Interviewer: The site on this acylphosphatase mixes strand backbone that can take hydrogen bonds, a hydrophobic patch, and charges of both signs. A nanobody has to satisfy the polar groups it covers while fitting closely against the rest.

The target sequence is: MEDRTRVHVFVNGDLPQQEFCDAIATKAEEQNVTGWVKALSDGRIEAVLEGPRDEVYRVVGLCRAGPKGAKVDGVQVDREPPKNEKTFKKKK

The starting nanobody is: QLQLVESGGGLVQAGGSMRLSCAASRNVFIYQTGWHRQAPGKQRELVAKIDGRRTDYADSVKGRFTISRDNTKNTVYLQMNSLKVEDTAVYYCAASVFAGEWDYWGQGTQVTVSS

Computed backbone of the complex, before any changes:
Amino acid sequence: MEDRTRVHVFVNGDLPQQEFCDAIATKAEEQNVTGWVKALSDGRIEAVLEGPRDEVYRVVGLCRAGPKGAKVDGVQVDREPPKNEKTFKKKK
Amino acid sequence: QLQLVESGGGLVQAGGSMRLSCAASRNVFIYQTGWHRQAPGKQRELVAKIDGRRTDYADSVKGRFTISRDNTKNTVYLQMNSLKVEDTAVYYCAASVFAGEWDYWGQGTQVTVSS
């Protein structure tokens, strides 16, 4: 039985923020995960990921591993009720 | 479904060292991972956890225990040095995607520290 999942994610670390947001967006689109990603002014990455559980977890896995050049210190992941996001966007 | 299997436990004299291993059936980077322990008659307690490069330790083991991961072997380790009799417990490997939760557990490995 397929679970539907929405997670709110914060990535902490020494992050190449633009490349990180690009990597998250690319992975989310590949996995048919919707939501958004945003580079925060304090250096963190914030994302919302919604979709089937396994696909969402794969995107979370990218957040924890980080793309080349990223030094991820931790990833906070919290559940939220699904909001039926239709697309994936990079936010300013 | 993530499966976790601990190994490396056994009997050790106080002051000695031991390394525990936790083999994971899937990519451990999807998860925060950690070691818990439970001594007879006591509640299970978190000993160490790792998430990305960040590690956290219980005060009782800081400076003596080190958690690490090996991506190529899909394995989490707990290096235990300067062991004390009070470290005697069953040690469990655990993992979760979510903060504040531990969704997957191994069966545990016994560590016994003799004086």

How are its variants compared?

Designer: Each swap is made on the template, the best design so far, and judged against it. All structures and effects on binding come from prediction, not measurement. Numbering is sequential along each chain, with no antibody scheme.

Interviewer: Take A99T in the binder's CDR3. The alanine pairs its backbone with that of target V77.

Designer: It is predicted to improve binding greatly, and joins the template. Threonine keeps the pairing, adds a hydrogen bond to the V77 backbone and rests against target Q76. Its short, hydroxyl-bearing side chain probably suits this strand, outweighing contacts lost at binder R54 and V97.

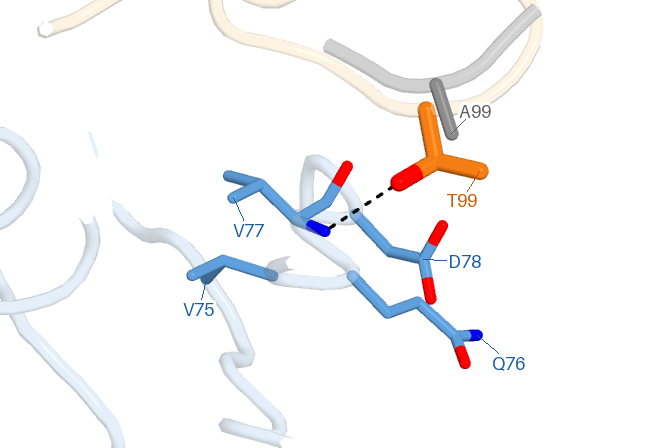
A99T beside target V75, Q76, V77 and D78, with the old side chain gray, the new one orange and target residues blue. These views use one predicted model apiece and draw its polar contacts as dashes; the discussion ignores those that don't recur across predictions.

Interviewer: Next door, F98 lies against target V7, Y57, V77 and R79. What about F98W?

Designer: Predicted binding is sharply impaired. Tryptophan keeps those partners, reaches target T5 and hydrogen-bonds to Y57, so the contacts alone don't explain it. The larger ring may be hard to accommodate.

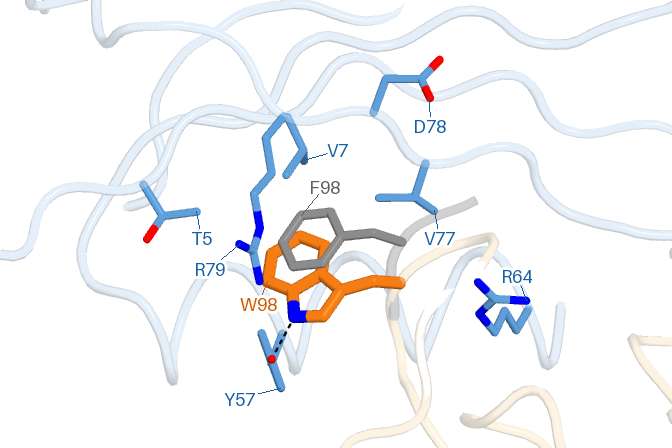
F98W among target T5, V7, Y57, V77 and R79.

Interviewer: In CDR1, Y31 only grazes target R64. How does Y31W fare?

Designer: It is expected to impair binding severely. Tryptophan also just grazes R64, but binder I30 loses its backbone hydrogen bond to that arginine. Extra bulk may shift the loop.

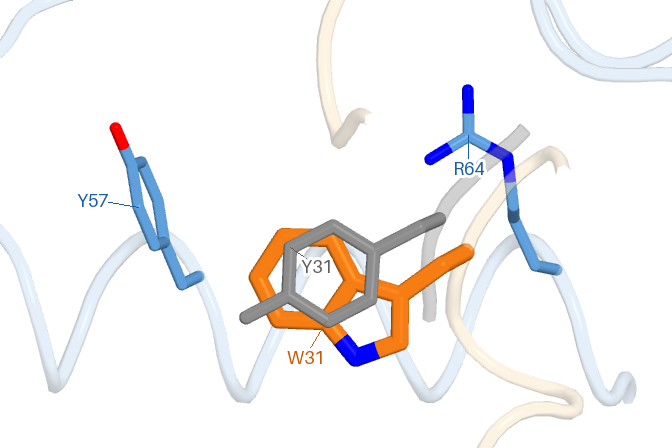
Y31W with target Y57 and R64.

Interviewer: R53, in CDR2, forms salt bridges with target D14 and D73, lies against D73 and the like-charged K71, and pairs backbones with V72. What does R53G do?

Designer: The prediction is impaired binding. Glycine keeps only the backbone pairing, and binder D51 loses contacts with target G74 and V75. The arginine's attraction to the aspartates probably outweighs any repulsion from K71.

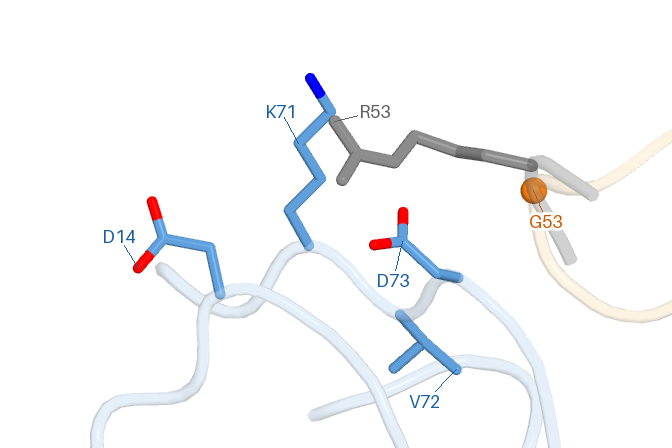
R53G with target D14, K71, V72 and D73.

Interviewer: Back to F98 and its target partners V7, Y57, V77 and R79. And F98V?

Designer: Modelled binding improves by a wide margin, so the template now carries A99T+F98V. Valine still meets Y57, V77 and R79, though the V7 contact goes, as does binder I30's hydrogen bond to target R64. Taken with the tryptophan result, this suggests that a compact hydrophobic group lets the loop seat better.

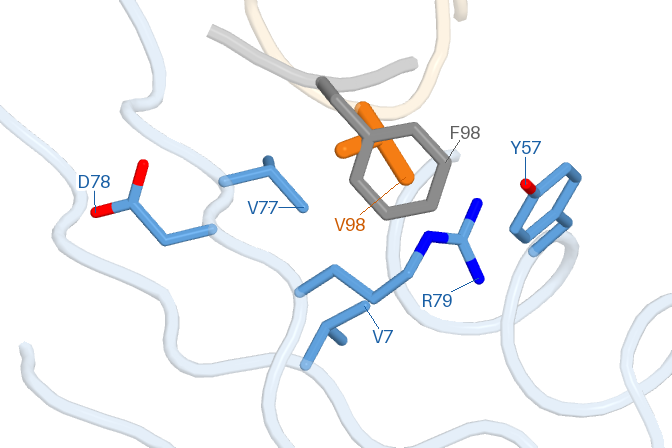
F98V among target V7, Y57, V77 and R79.

Interviewer: G52 lightly brushes target V72 and G74. What happens with G52S?

Designer: It is predicted to impair binding badly, and the variant has no reliable placement from which to read contacts. The turn may need glycine's unusual backbone angles, or lack room for a side chain.

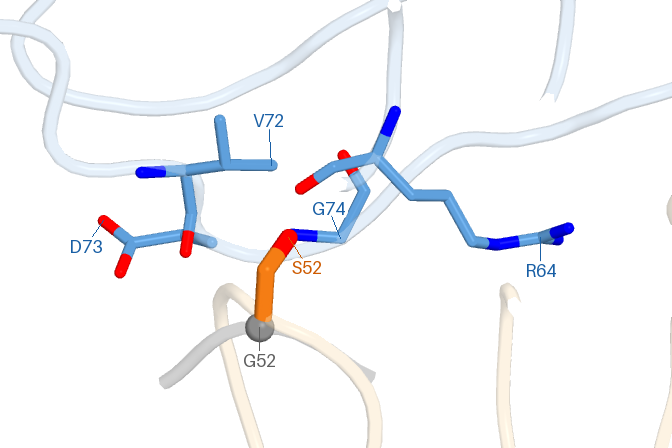
G52S laid onto the template's pose, with target R64, V72, D73 and G74.

Interviewer: T99 touches target Q76 and hydrogen-bonds to the V77 backbone. What of the reversal T99A, now that its neighbour is valine?

Designer: A large impairment of binding is predicted. Alanine retains only the backbone pairing, and binder D51 lets go of target G74 and V75, although binder R53 and V98 gain contacts. Threonine's side chain seems to matter with either neighbour.

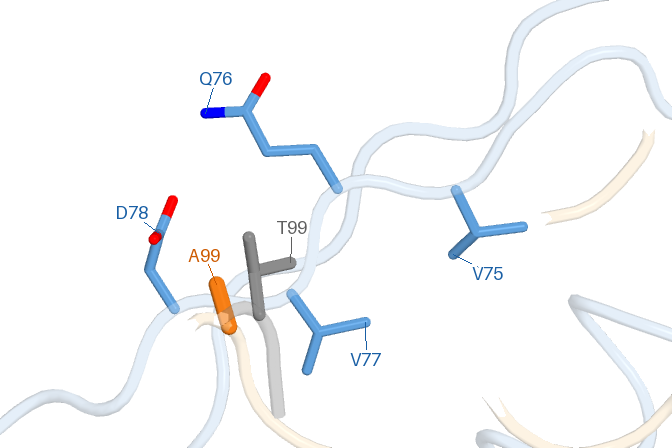
T99A beside target V75, Q76, V77 and D78.

Interviewer: F29 rests on A65, in a target helix. How about F29Y?

Designer: Predicted binding is essentially unchanged, and the template keeps phenylalanine. Tyrosine rests on A65 too, so the ring probably does the work while the hydroxyl adds little.

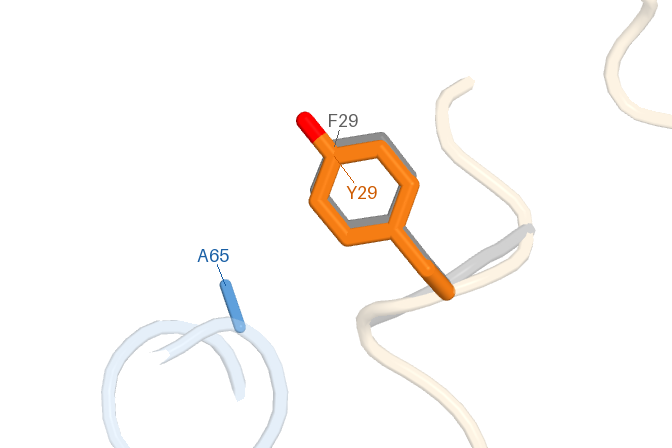
F29Y with target A65.

Interviewer: Y31F removes a hydroxyl from the ring that skims target R64. What follows?

Designer: Computed binding stays about level, and tyrosine remains. Phenylalanine has the same marginal contact, suggesting that the hydroxyl is dispensable.

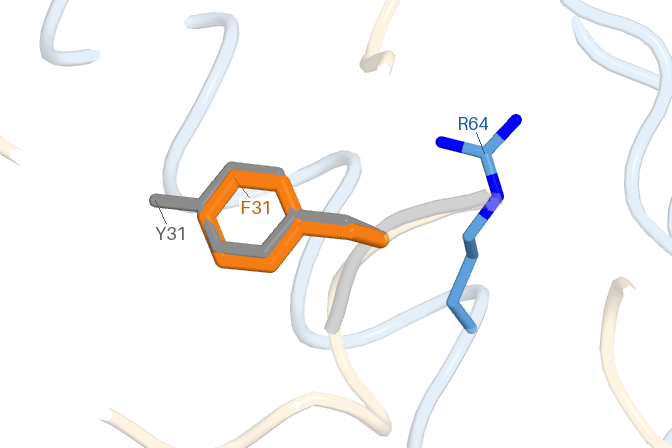
Y31F with target R64.

Interviewer: S96, in CDR3, hydrogen-bonds through its backbone to target R64. What about S96Y?

Designer: That is expected to impair binding strongly. Tyrosine hardly reaches R64, binder V98 leaves target Y57, and binder D51 loses its backbone pairing with target G74. Other contacts appear, including binder I30 and Q32 with R64, so the ring may be forcing the loops to rearrange.

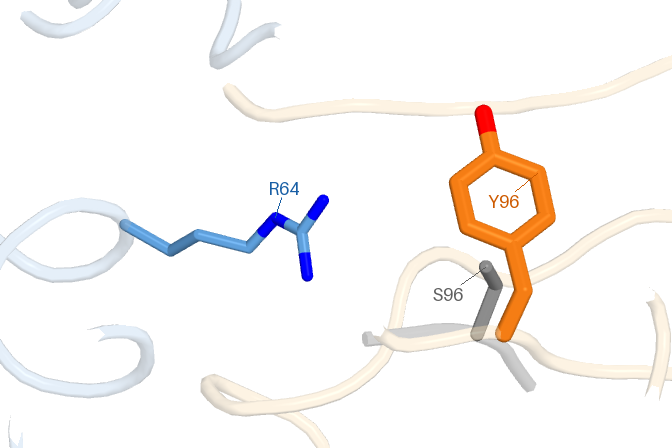
S96Y with target R64.

Interviewer: And S96K, replacing that same R64-bonded serine?

Designer: Predicted binding is again heavily impaired. The hydrogen bond gives way to a faint contact, and binder F29 comes off target A65. A positive charge near R64 may be unwelcome, but size is what lysine shares with tyrosine.

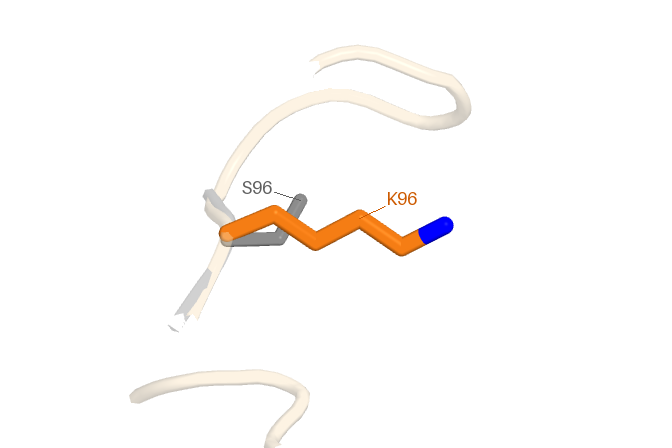
S96K, with no target residue close enough to be drawn.

Interviewer: D51, in CDR2, makes a salt bridge with target R64, sits against G74 and hydrogen-bonds to the backbones of G74 and V75. What does D51M give?

Designer: Greatly impaired binding in the prediction, with no dependable arrangement of the complex. Methionine has no charge and is a poor hydrogen-bond acceptor, so it presumably cannot link R64 to the strand as a carboxylate does.

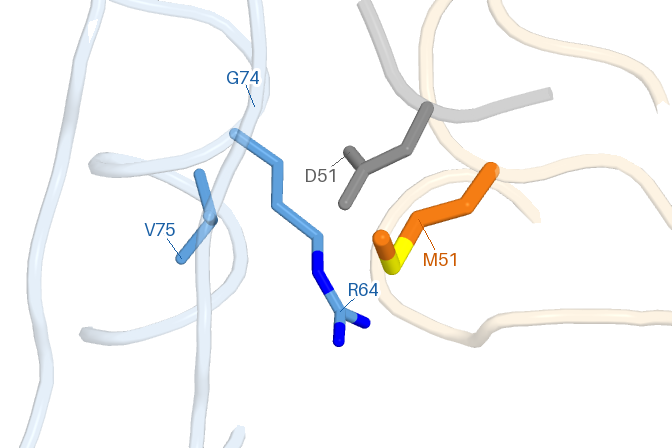
D51M with target R64, G74 and V75.

Interviewer: How does R53G fare on the present template? The arginine still bridges to target D14 and D73, lies along K71 and pairs with V72.

Designer: Here it is predicted to impair binding severely. Glycine pairs its backbone with D73 instead of V72, the salt bridges vanish, and binder D51 again loses target G74 and V75. That recurring loss suggests R53 helps hold CDR2 in register.

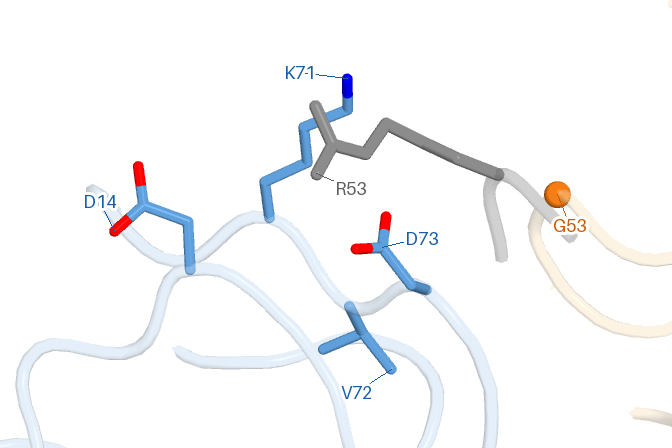
R53G beside target D14, K71, V72 and D73.

Interviewer: D51K puts a positive charge where aspartate meets target R64, G74 and V75. What is the outcome?

Designer: Modelled binding is drastically impaired, and the binder's position becomes uncertain. The likely cause is loss of the carboxylate, as with methionine, perhaps compounded by repulsion from R64.

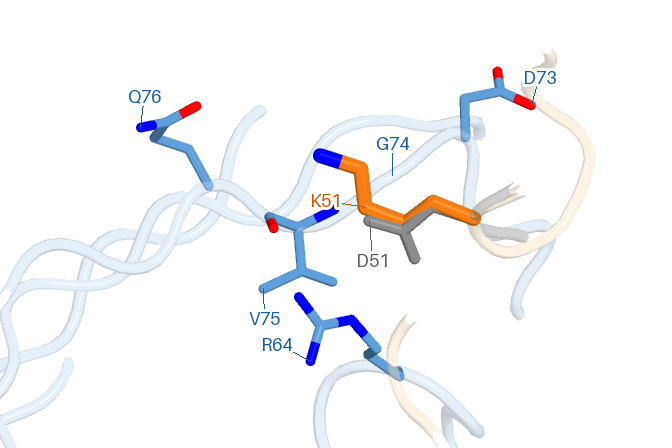
D51K laid onto the template's pose, with target R64, D73, G74, V75 and Q76.

Interviewer: Q32, in CDR1, makes only glancing contact with target R64. What about Q32Y?

Designer: It is computed to impair binding markedly. Tyrosine engages R64 no further. Binder F29 leaves target A65 and binder D51 loses its pairing with target G74, while binder R54 gains one with target D73. The ring may be displacing its neighbours.

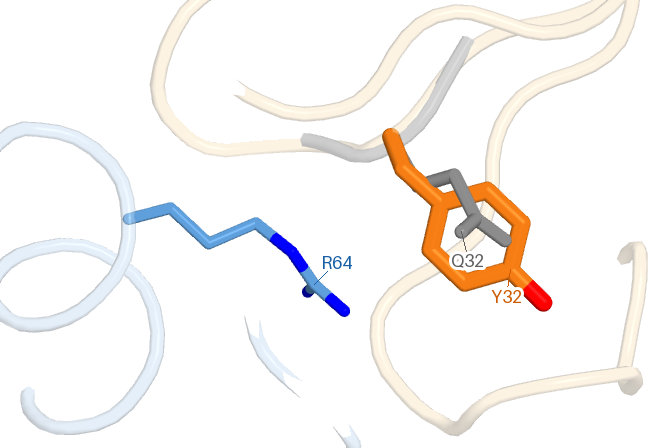
Q32Y with target R64.

Interviewer: S96G removes the side chain of the serine whose backbone bonds to target R64. How does that go?

Designer: It is predicted to improve binding, and enters the template. Glycine only brushes R64, so the contacts don't account for the gain. Considering tyrosine and lysine too, the position may be short of space, or benefit from a freer backbone.

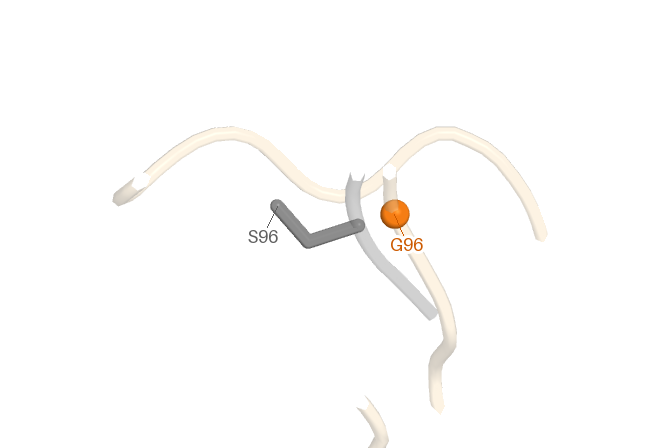
S96G, with no target residue near enough to be drawn.

Interviewer: Y31I puts a branched aliphatic group in place of the ring at the fringe of target R64. And then?

Designer: Expected binding is substantially impaired. Isoleucine stays at the fringe, but binder D51 loses its packing against target R64 and G74 and its pairing with G74, while binder I30 and R54 gain contacts. Since phenylalanine is tolerated and tryptophan is not, a single aromatic ring may be the shape that supports these loops.

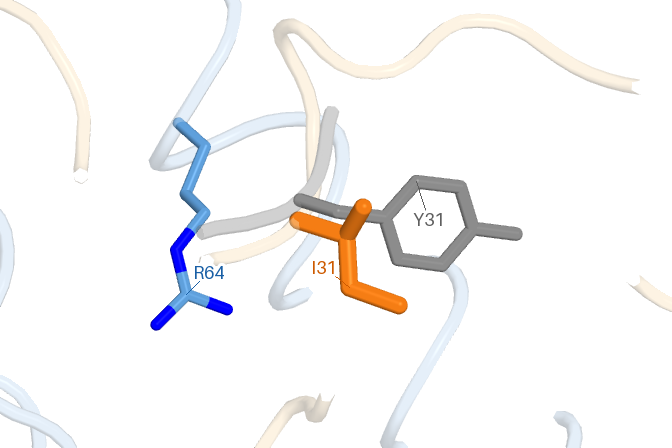
Y31I with target R64.

Interviewer: D51E lengthens the acid that contacts target R64, G74 and V75. What does it do?

Designer: It is predicted to impair binding, though less than methionine or lysine did on the earlier template. Glutamate keeps the salt bridge, the packing and the bond to V75, but loses the backbone pairing with G74. New contacts at binder R54 and T99 don't compensate. The extra methylene probably nudges the backbone away from the strand.

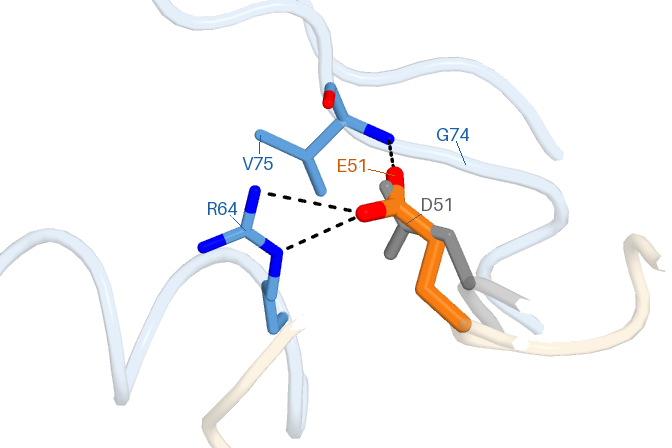
D51E with target R64, G74 and V75.

Interviewer: Which design comes out best overall?

Designer: The one carrying S96G+F98V+A99T, all in CDR3. Its interface is confidently modelled, and it is predicted to bind far better than the start.

Its sequence is: QLQLVESGGGLVQAGGSMRLSCAASRNVFIYQTGWHRQAPGKQRELVAKIDGRRTDYADSVKGRFTISRDNTKNTVYLQMNSLKVEDTAVYYCAAGVVTGEWDYWGQGTQVTVSS

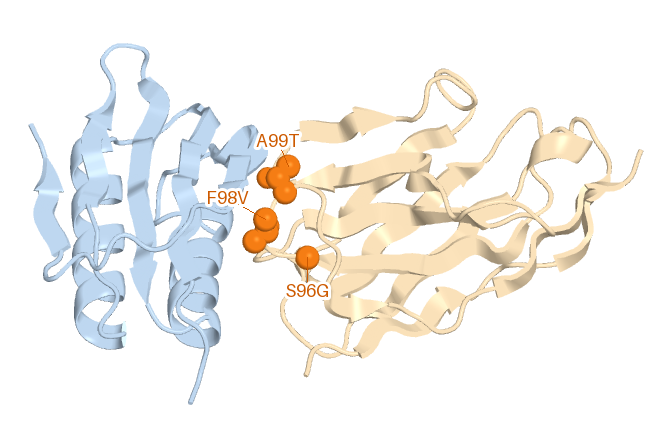
The whole final complex, with the target pale blue, the binder pale orange and the side chains that differ from the start as orange spheres.

Interviewer: So what does this target want from a binder?

Designer: In CDR2, the predictions favor a short acid at 51 to join target R64 to the G74 and V75 backbone, glycine at 52, and arginine at 53 for target D14 and D73.

In CDR3, they favor glycine at 96, a compact valine at 98 against target Y57, V77 and R79, and threonine at 99 to hydrogen-bond along the strand. Binder V97 covers target Y57 and V60, and binder E101 forms a salt bridge with target R79, though no variant tests either position.

In CDR1, phenylalanine or tyrosine serves at 29, over target A65, and also at 31.

They disfavor removing the charges at 51 and 53, lengthening the acid, putting serine at 52 or isoleucine at 31, and adding bulk at 31, 32, 96 or 98. Even residues that scarcely meet the target appear to need a size that leaves their neighbours seated.